# Fitting a minibinder to a PLP-dependent transferase

How does a small protein settle on a surface where charged groups lie among aromatic rings and cysteines? Covering nonpolar atoms is generally favorable, but a polar group taken out of water needs a new partner. This is the problem posed by a largely helical site on a PLP-dependent transferase from Paratractidigestivibacter faecalis.

Target sequence: MGAPSNNAAQFGPLVAVAAGGPPLDRLAELAESMPAGEWRARSDAAQAVACYLACHPRVAAVRYPGLTSDPDYQRASSTLRCGFGPWVDVCPAGGEKPGWLRLDVTDADASAWVYRLEELLAER

Starting minibinder, 63 residues: VSNRRYPVAGLRLTADEAELFFEFLRRKGYTFRQADAEPQKYYEEFQRFLRENPGLEYEVENR

Here is the predicted structure of the unmutated complex.
Amino acid sequence: MGAPSNNAAQFGPLVAVAAGGPPLDRLAELAESMPAGEWRARSDAAQAVACYLACHPRVAAVRYPGLTSDPDYQRASSTLRCGFGPWVDVCPAGGEKPGWLRLDVTDADASAWVYRLEELLAER
Amino acid sequence: VSNRRYPVAGLRLTADEAELFFEFLRRKGYTFRQADAEPQKYYEEFQRFLRENPGLEYEVENR
């Protein structure tokens, strides 16, 4: 359920999620539901996005199973094939409540995602 | 552990390199758009920055 994500190609809707990171069982199901080339390309873009967010001062924490520091990295490495998926979970710094938002990397253009995130996170 | 390379700013970087590259850009005050426009120029600066800042990997990993 949740709000429909039509094609907000900029960021798509950010969805509030529970702590714990992108669920590996759901990622495995998602991987089976799309062409292998699409999975790999979106996973590559999500990896770059996760790397960008992980070091950003306005981001308190990132959960992405492809980051070697992520608690799920070892399990994801043995469970997922050809990429760690398109979901990057972000905890923004300085919010009213601690909370996690899921970024769905819907296309494989990592540069475009970083441009958009750079603008969003630079907002004064 | 994957040594896969990912497209970052017109470069092909491992995940660990990408994390360090983004930190390099931030510390130097460069935008991603600047780096994306001249990938080899910024990559050469990045490599020099790493040699001058040998503790960076530790700092990034232990944030």
């Amino acid at each position: 359920m949740g709000a429909p994500s039509n094609n907000a190609a900029q960021f798509g809707p950010l969805v509030a999620v529970a702590a714990g990171g992108p669920p590996l069982d759901r990622l495995a199901e998602l991987a089976e539901s799309m062409p292998a080339g699409e999975w790999r390309a979106r996973s590559d873009a999500a990896q770059a996005v996760a790397c960008y967010l992980a070091c950003h001062p306005r981001v308190a924490a990132v959960r992405y199973p492809g980051l070697t520091s992520d608690p799920d990295y070892q399990r994801a490495s043995s469970t997922l094939r050809c990429g760690f998926g398109p979901w990057v979970d972000v905890c923004p710094a300085g919010g009213e409540k601690p909370g996690w938002l899921r970024l769905d990397v819907t296309d494989a253009d990592a540069s475009a995602w970083v441009y958009r995130l750079e603008e969003l996170l630079a907002e004064r | 552990v994957s040594n896969r390379r990912y497209p970052v700013a017109g470069l092909r970087l491992t995940a660990d390199e990408a994390e360090l590259f983004f930190e390099f850009l931030r510390r130097k005050g460069y935008t991603f758009r600047q780096a994306d426009a001249e990938p080899q120029k910024y990559y050469e600066e990045f490599q020099r920055f790493l040699r001058e800042n040998p503790g960076l990997e530790y700092e990034v990993e232990n944030r």

All structures and outcomes here are computed from models of the interface, and none is measured. Each variant makes one replacement in the running best, initially the starting design, and is compared with it. Only replacements with a predicted gain are carried forward.

## The binder's second helix

What happens when D36G removes a side chain from this helix?

Result: D36G is a large predicted loss. The binder's Asp36 lies against the target's Tyr115 and hydrogen-bonds to it. With glycine, the binder cannot be placed reliably, perhaps because those contacts are gone or because glycine tends to loosen helices.

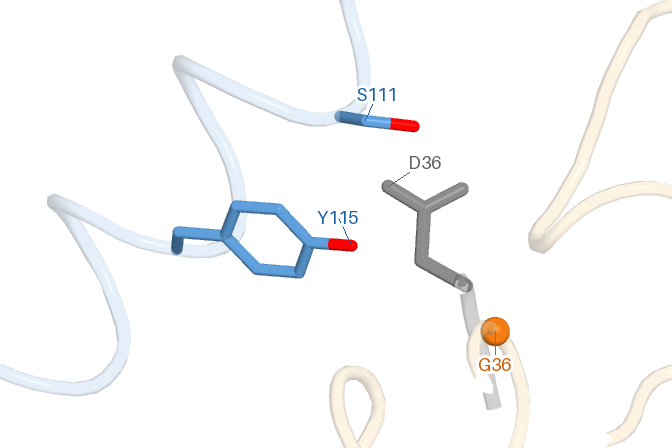
D36G is shown near target Ser111 and Tyr115, with the old side chain in gray, the new residue in orange and the target's residues in blue. Dashes in these pictures mark polar contacts in a single prediction; some don't hold up in repeat predictions, and the text doesn't count them.

How does R33K, one positive side chain for another, compare?

Result: R33K is expected to hurt. The binder's Arg33 rests on target Tyr115 and forms a salt bridge with target Glu119. The lysine variant's pose is uncertain, but the loss suggests that arginine's reach or flat guanidinium group matters as well as its charge.

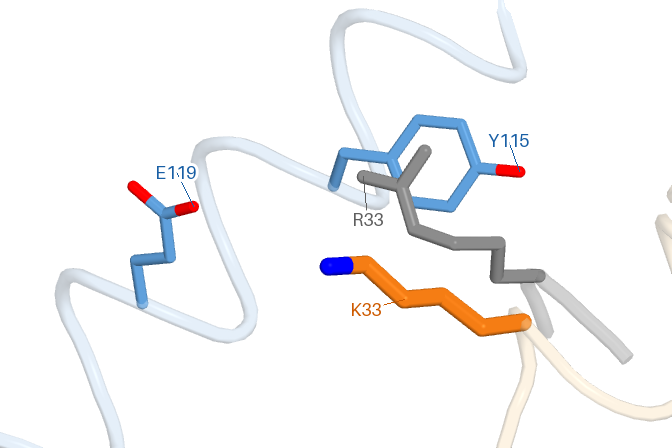
R33K is shown with target Tyr115 and Glu119.

What does F32D do by trading a ring for an acid?

Result: F32D is expected to make a much weaker binder. The binder's Phe32 nestles against target Ser111, Val114 and Tyr115, with a backbone hydrogen bond to target Glu118. No dependable pose emerges for aspartate, whose charge is probably costly to bury here.

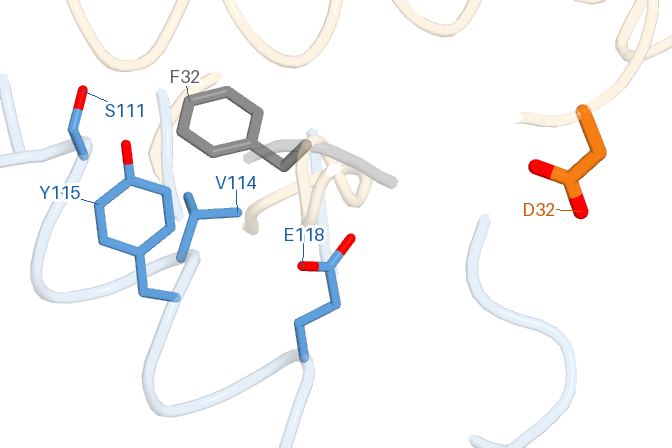
F32D is laid onto the earlier design's pose beside target Ser111, Val114, Tyr115 and Glu118.

What if R33M makes position 33 neutral but keeps it long?

Result: R33M brings a large predicted loss. Methionine could in principle lean on target Tyr115, but it cannot reproduce arginine's salt bridge to target Glu119. That is a likely cause, although the new contacts are unresolved.

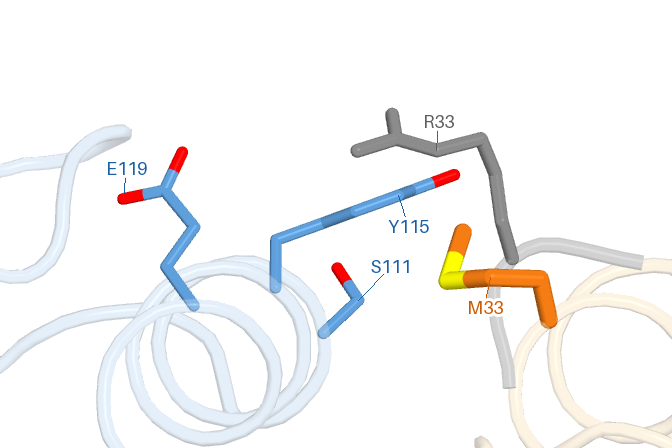
R33M appears with target Ser111, Tyr115 and Glu119.

## The first strand and the two helices

How does Y6L fare in the binder's first strand?

Result: Y6L is predicted to be about neutral, so tyrosine stays. The binder's Tyr6 touches target Asp44 and Gln47 and hydrogen-bonds to the latter. Leucine still touches both without that bond, which suggests that the bond adds little overall.

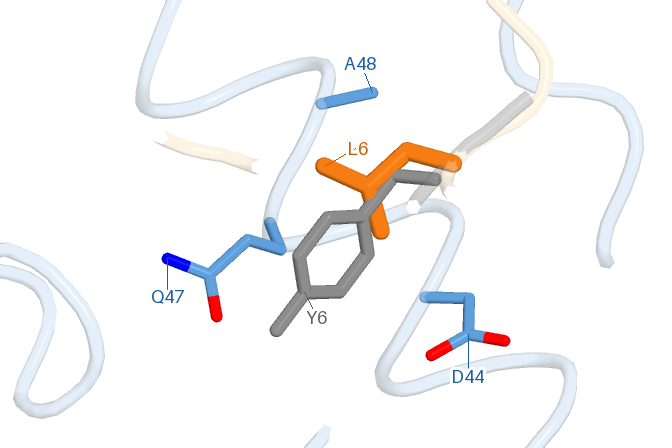
Y6L is shown with target Asp44, Gln47 and Ala48.

What follows when F32N puts a neutral amide in the second helix?

Result: F32N is expected to hurt badly. Phenylalanine's fit against target Ser111, Val114 and Tyr115 gives way to an uncertain arrangement. Since asparagine is uncharged, the loss of a broad nonpolar surface could explain both this outcome and that of aspartate.

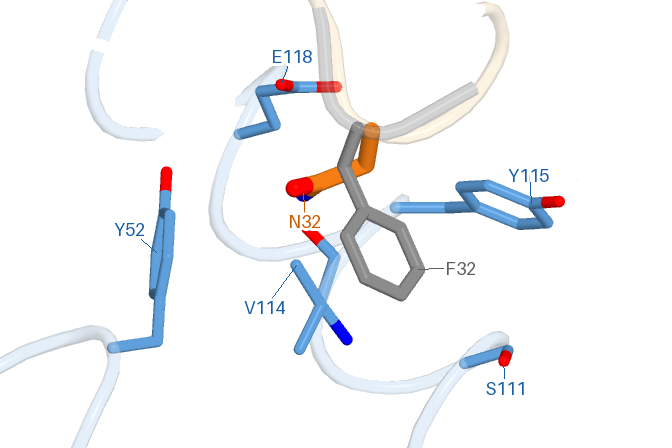
F32N is overlaid on the earlier pose among target Tyr52, Ser111, Val114, Tyr115 and Glu118.

In the first helix, what is the effect of shortening a side chain with R26T?

Result: The predicted loss from R26T is large. The binder's Arg26 reaches Pro57 in a target loop, whereas the threonine variant has no trustworthy placement. Threonine may be too short, and its branching near the backbone is generally unfavorable in helices.

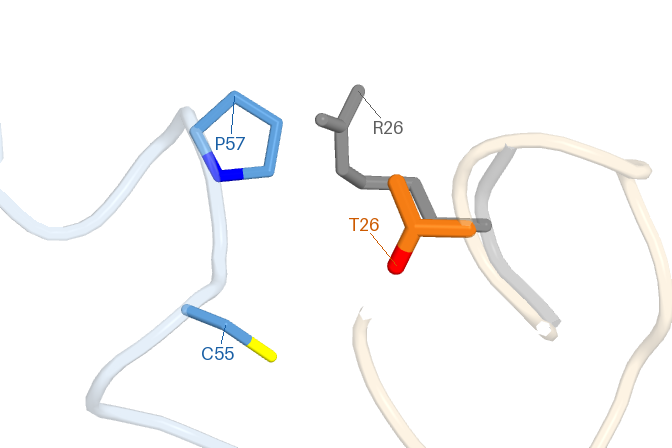
R26T is laid onto the earlier pose near target Cys55 and Pro57.

How does a branched hydrocarbon do at position 32, in F32I?

Result: With F32I, the design is expected to be a far weaker binder. Its contacts cannot be assigned, but nonpolar character alone seems insufficient. Isoleucine may not cover target Val114 and Tyr115 as the flat ring does.

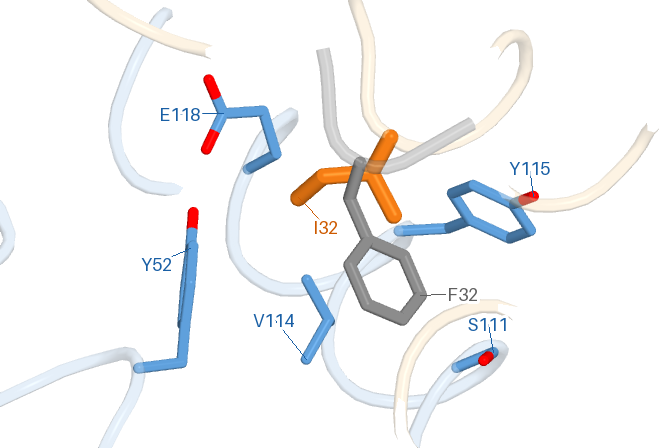
F32I appears with target Tyr52, Ser111, Val114, Tyr115 and Glu118.

## The N-terminal loop and the helical contacts

What happens when R4Q removes a charge from the binder's opening loop?

Result: R4Q is a predicted loss. The binder's Arg4 lies against the like-charged target Arg40 while forming a salt bridge with target Asp44. Glutamine, whose placement is unclear, would remove both repulsion and attraction, so the attraction plausibly counts for more.

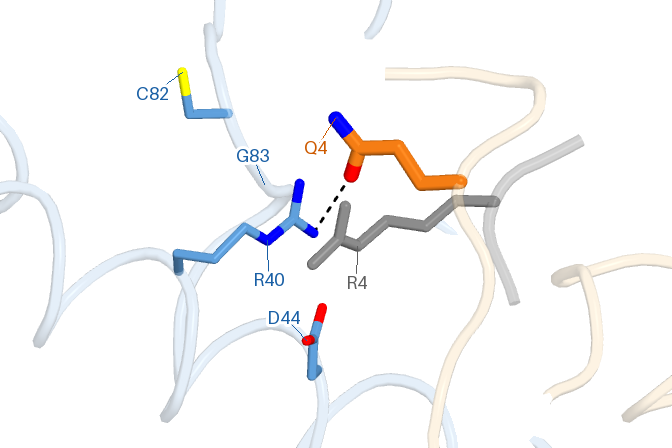
R4Q is shown with target Arg40, Asp44, Cys82 and Gly83.

And R26K, which keeps the positive charge at position 26?

Result: R26K is expected to hurt considerably. Arginine touches target Pro57 and has no salt bridge here, so its shape may matter more than its charge. The lysine model is too uncertain to confirm this.

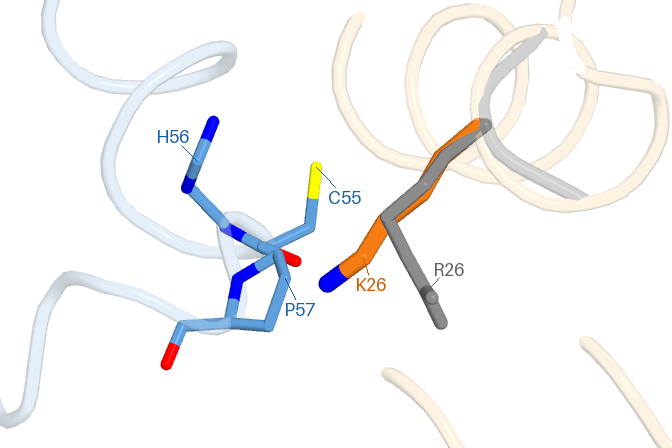
R26K is superimposed on the earlier pose by target Cys55, His56 and Pro57.

What does a large aromatic group do in the second helix, with R33W?

Result: R33W gives a steep predicted loss. Arginine's contacts with target Tyr115 and Glu119 have no clear counterpart, as the pose is unsettled. Tryptophan offers a flat face but no charge, and a flat face apparently is not enough.

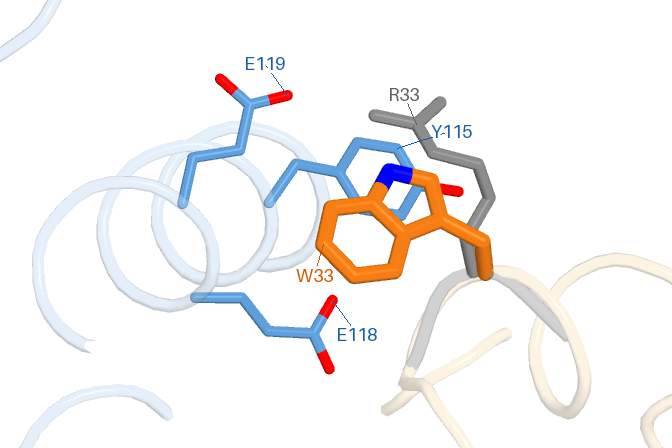
R33W is laid onto the earlier pose beside target Tyr115, Glu118 and Glu119.

What about the more compact R33I?

Result: R33I is expected to yield a much weaker binder. Isoleucine cannot pair with target Glu119 as arginine does, and no firm pose is found. All three neutral replacements fare far worse while lysine costs less, which points to a role for positive charge.

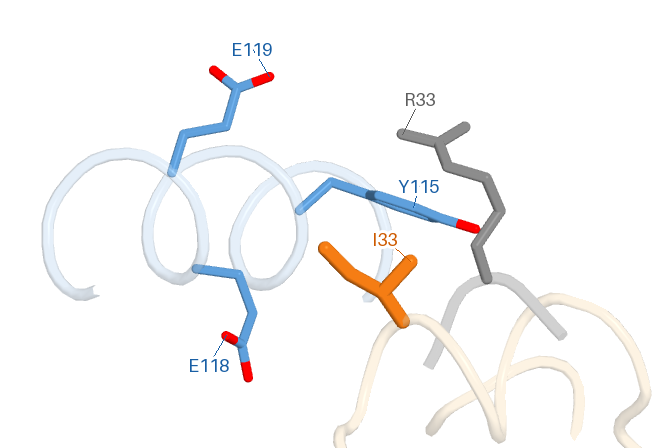
R33I is shown with target Tyr115, Glu118 and Glu119.

How does the first helix respond to F22L?

Result: A large predicted loss follows from F22L. The binder's Phe22 covers target Cys51 and Tyr52, and aromatic rings generally sit well against sulfur and other rings. Leucine may fill that space less well, though its position is in doubt.

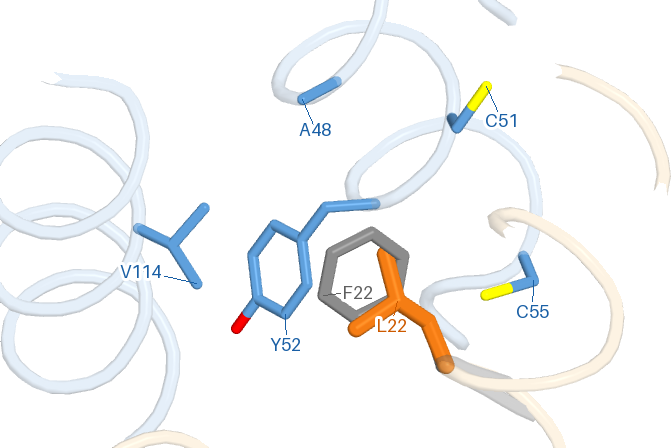
F22L is overlaid on the earlier pose among target Ala48, Cys51, Tyr52, Cys55 and Val114.

What does the same exchange do in the second helix, as F32L?

Result: F32L is expected to hurt, though less than the other replacements there. Leucine suits helices and might preserve some of the ring's contact with target Val114 and Tyr115, but the model does not establish where it sits.

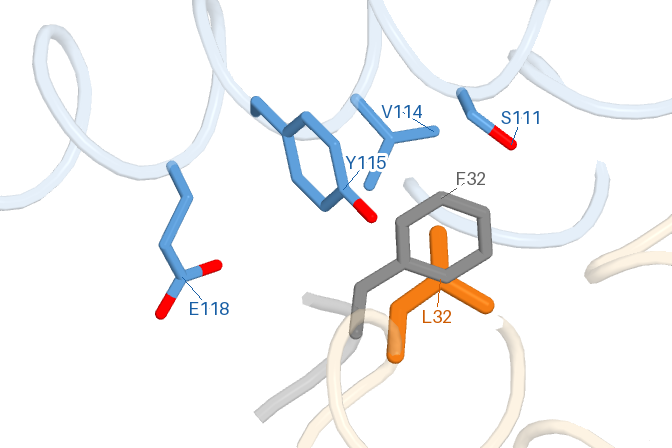
F32L appears with target Ser111, Val114, Tyr115 and Glu118.

What comes of V1Q, a polar side chain at the binder's N-terminus?

Result: V1Q is a predicted gain and joins the running best. The binder's Val1 has no consistent contact with the target, whereas Gln1 hydrogen-bonds to the backbone of target Leu80 and rests on target Phe84. A longer side chain ending in an amide seems to suit the accessible backbone of this loop.

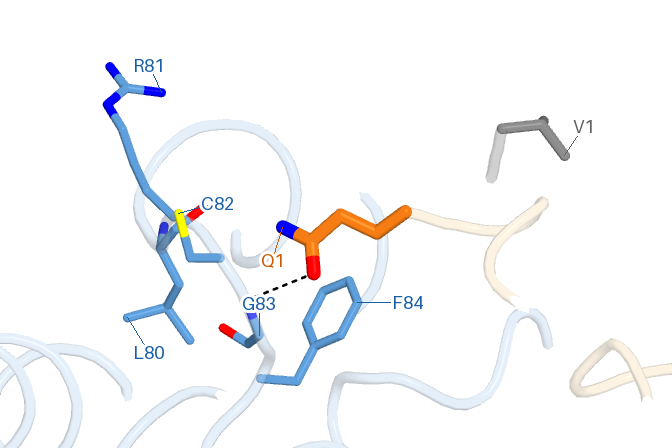
V1Q is shown by target Leu80 through Phe84, with the old binder laid onto the new pose.

## The first helix and the first strand

With Gln1 in place, what does reversing a charge through R26E do?

Result: R26E is a heavy predicted loss. Arginine's contact with target Pro57 gives way to an ill-defined pose. Since lysine also fares badly, the sign of the charge is unlikely to be the whole explanation, and both may lack a sufficiently broad surface.

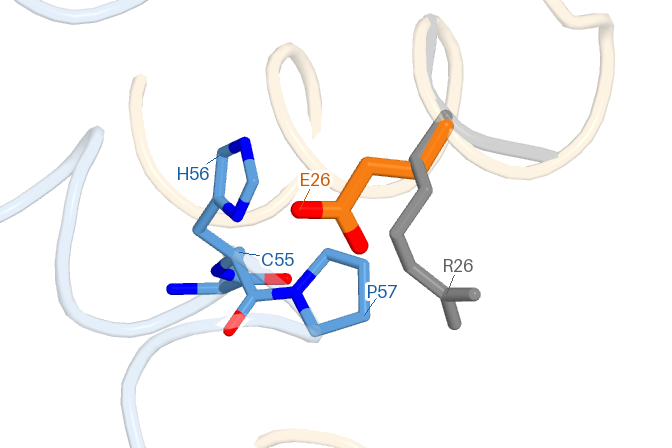
R26E is laid onto the earlier pose near target Cys55, His56 and Pro57.

What if A15I enlarges a small side chain in the first helix?

Result: A15I is expected to hurt greatly. The binder's Ala15 sits against target Gln47 with only a methyl group. Isoleucine may crowd that close approach, but without a reliable pose this remains an inference.

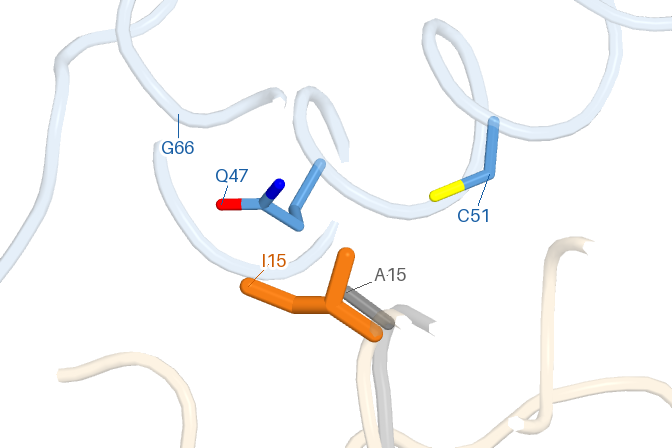
A15I is shown with target Gln47, Cys51 and Gly66.

How does an aromatic ring do at position 26, in R26F?

Result: The R26F variant is expected to be a much stronger binder and becomes the running best. Where Arg26 touches only target Pro57, Phe26 meets target Tyr52, Cys55, His56 and Pro57. The binder's Phe22 also gains contact with target Cys55. This patch of rings and sulfur appears to favor a broad, flat face, which threonine, lysine and glutamate lack and arginine only partly supplies.

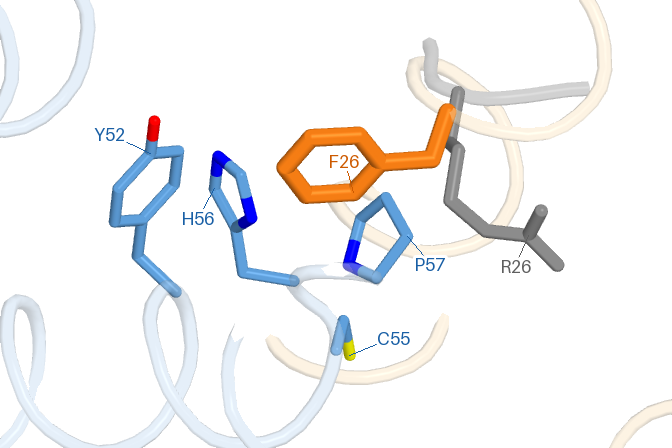
R26F appears with target Tyr52, Cys55, His56 and Pro57.

With Gln1 and Phe26 carried forward, what does Y6I do in the first strand?

Result: Y6I is expected to help and is kept. In this background, the binder's Tyr6 touches target Asp44 and Gln47 without a hydrogen bond. Ile6 keeps both contacts and adds target Ala48. Elsewhere in the binder, Gln1 now touches target Arg81, Arg4 hydrogen-bonds to target Gln47, and Pro7 meets target Asp44. Isoleucine's preference for strands may settle the whole segment, although the neutral leucine outcome comes from a different background.

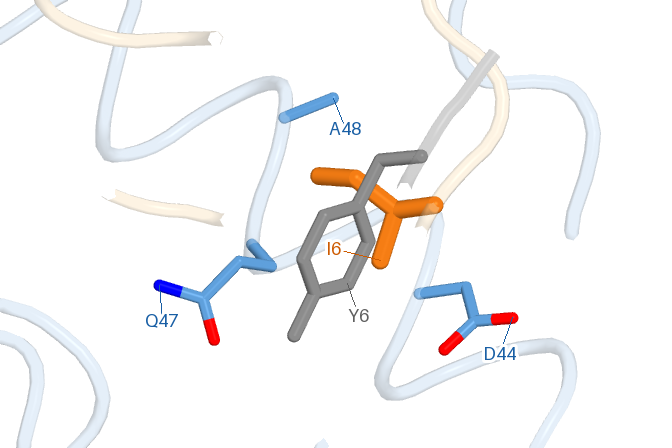
Y6I is shown with target Asp44, Gln47 and Ala48.

## The whole interface

The overall best design combines V1Q, R26F and Y6I. It has a confidently modelled interface and is expected to be a much stronger binder than the start.

Final sequence: QSNRRIPVAGLRLTADEAELFFEFLFRKGYTFRQADAEPQKYYEEFQRFLRENPGLEYEVENR

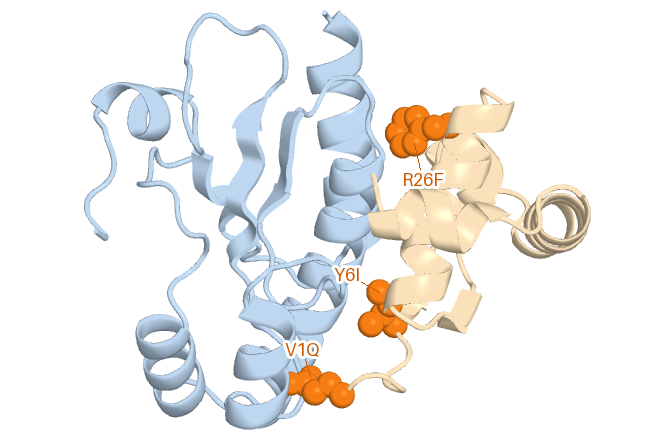
The final complex has the target in pale blue and the binder in pale orange, with the side chains changed by V1Q, Y6I and R26F as orange spheres.

So what does this target want? The predictions favor phenylalanine at binder positions 22 and 26, over the target's patch from Cys51 to Pro57, and at 32, against target Val114 and Tyr115. They favor arginine at binder positions 4 and 33, paired with target Asp44 and Glu119 respectively, and aspartate at 36, which hydrogen-bonds to target Ser111 and Tyr115 in the final model. At the binder's N-terminal end, they prefer glutamine at 1 to reach the target's loop backbone and a branched, nonpolar isoleucine at 6.

The same predictions argue against bulk at binder position 15 and glycine at 36, each on the evidence of one variant, and against nonaromatic side chains at 22, 26 and 32. Even conservative replacements, such as lysine for arginine or leucine for phenylalanine, are predicted losses wherever tried, so shape appears to matter alongside charge and polarity.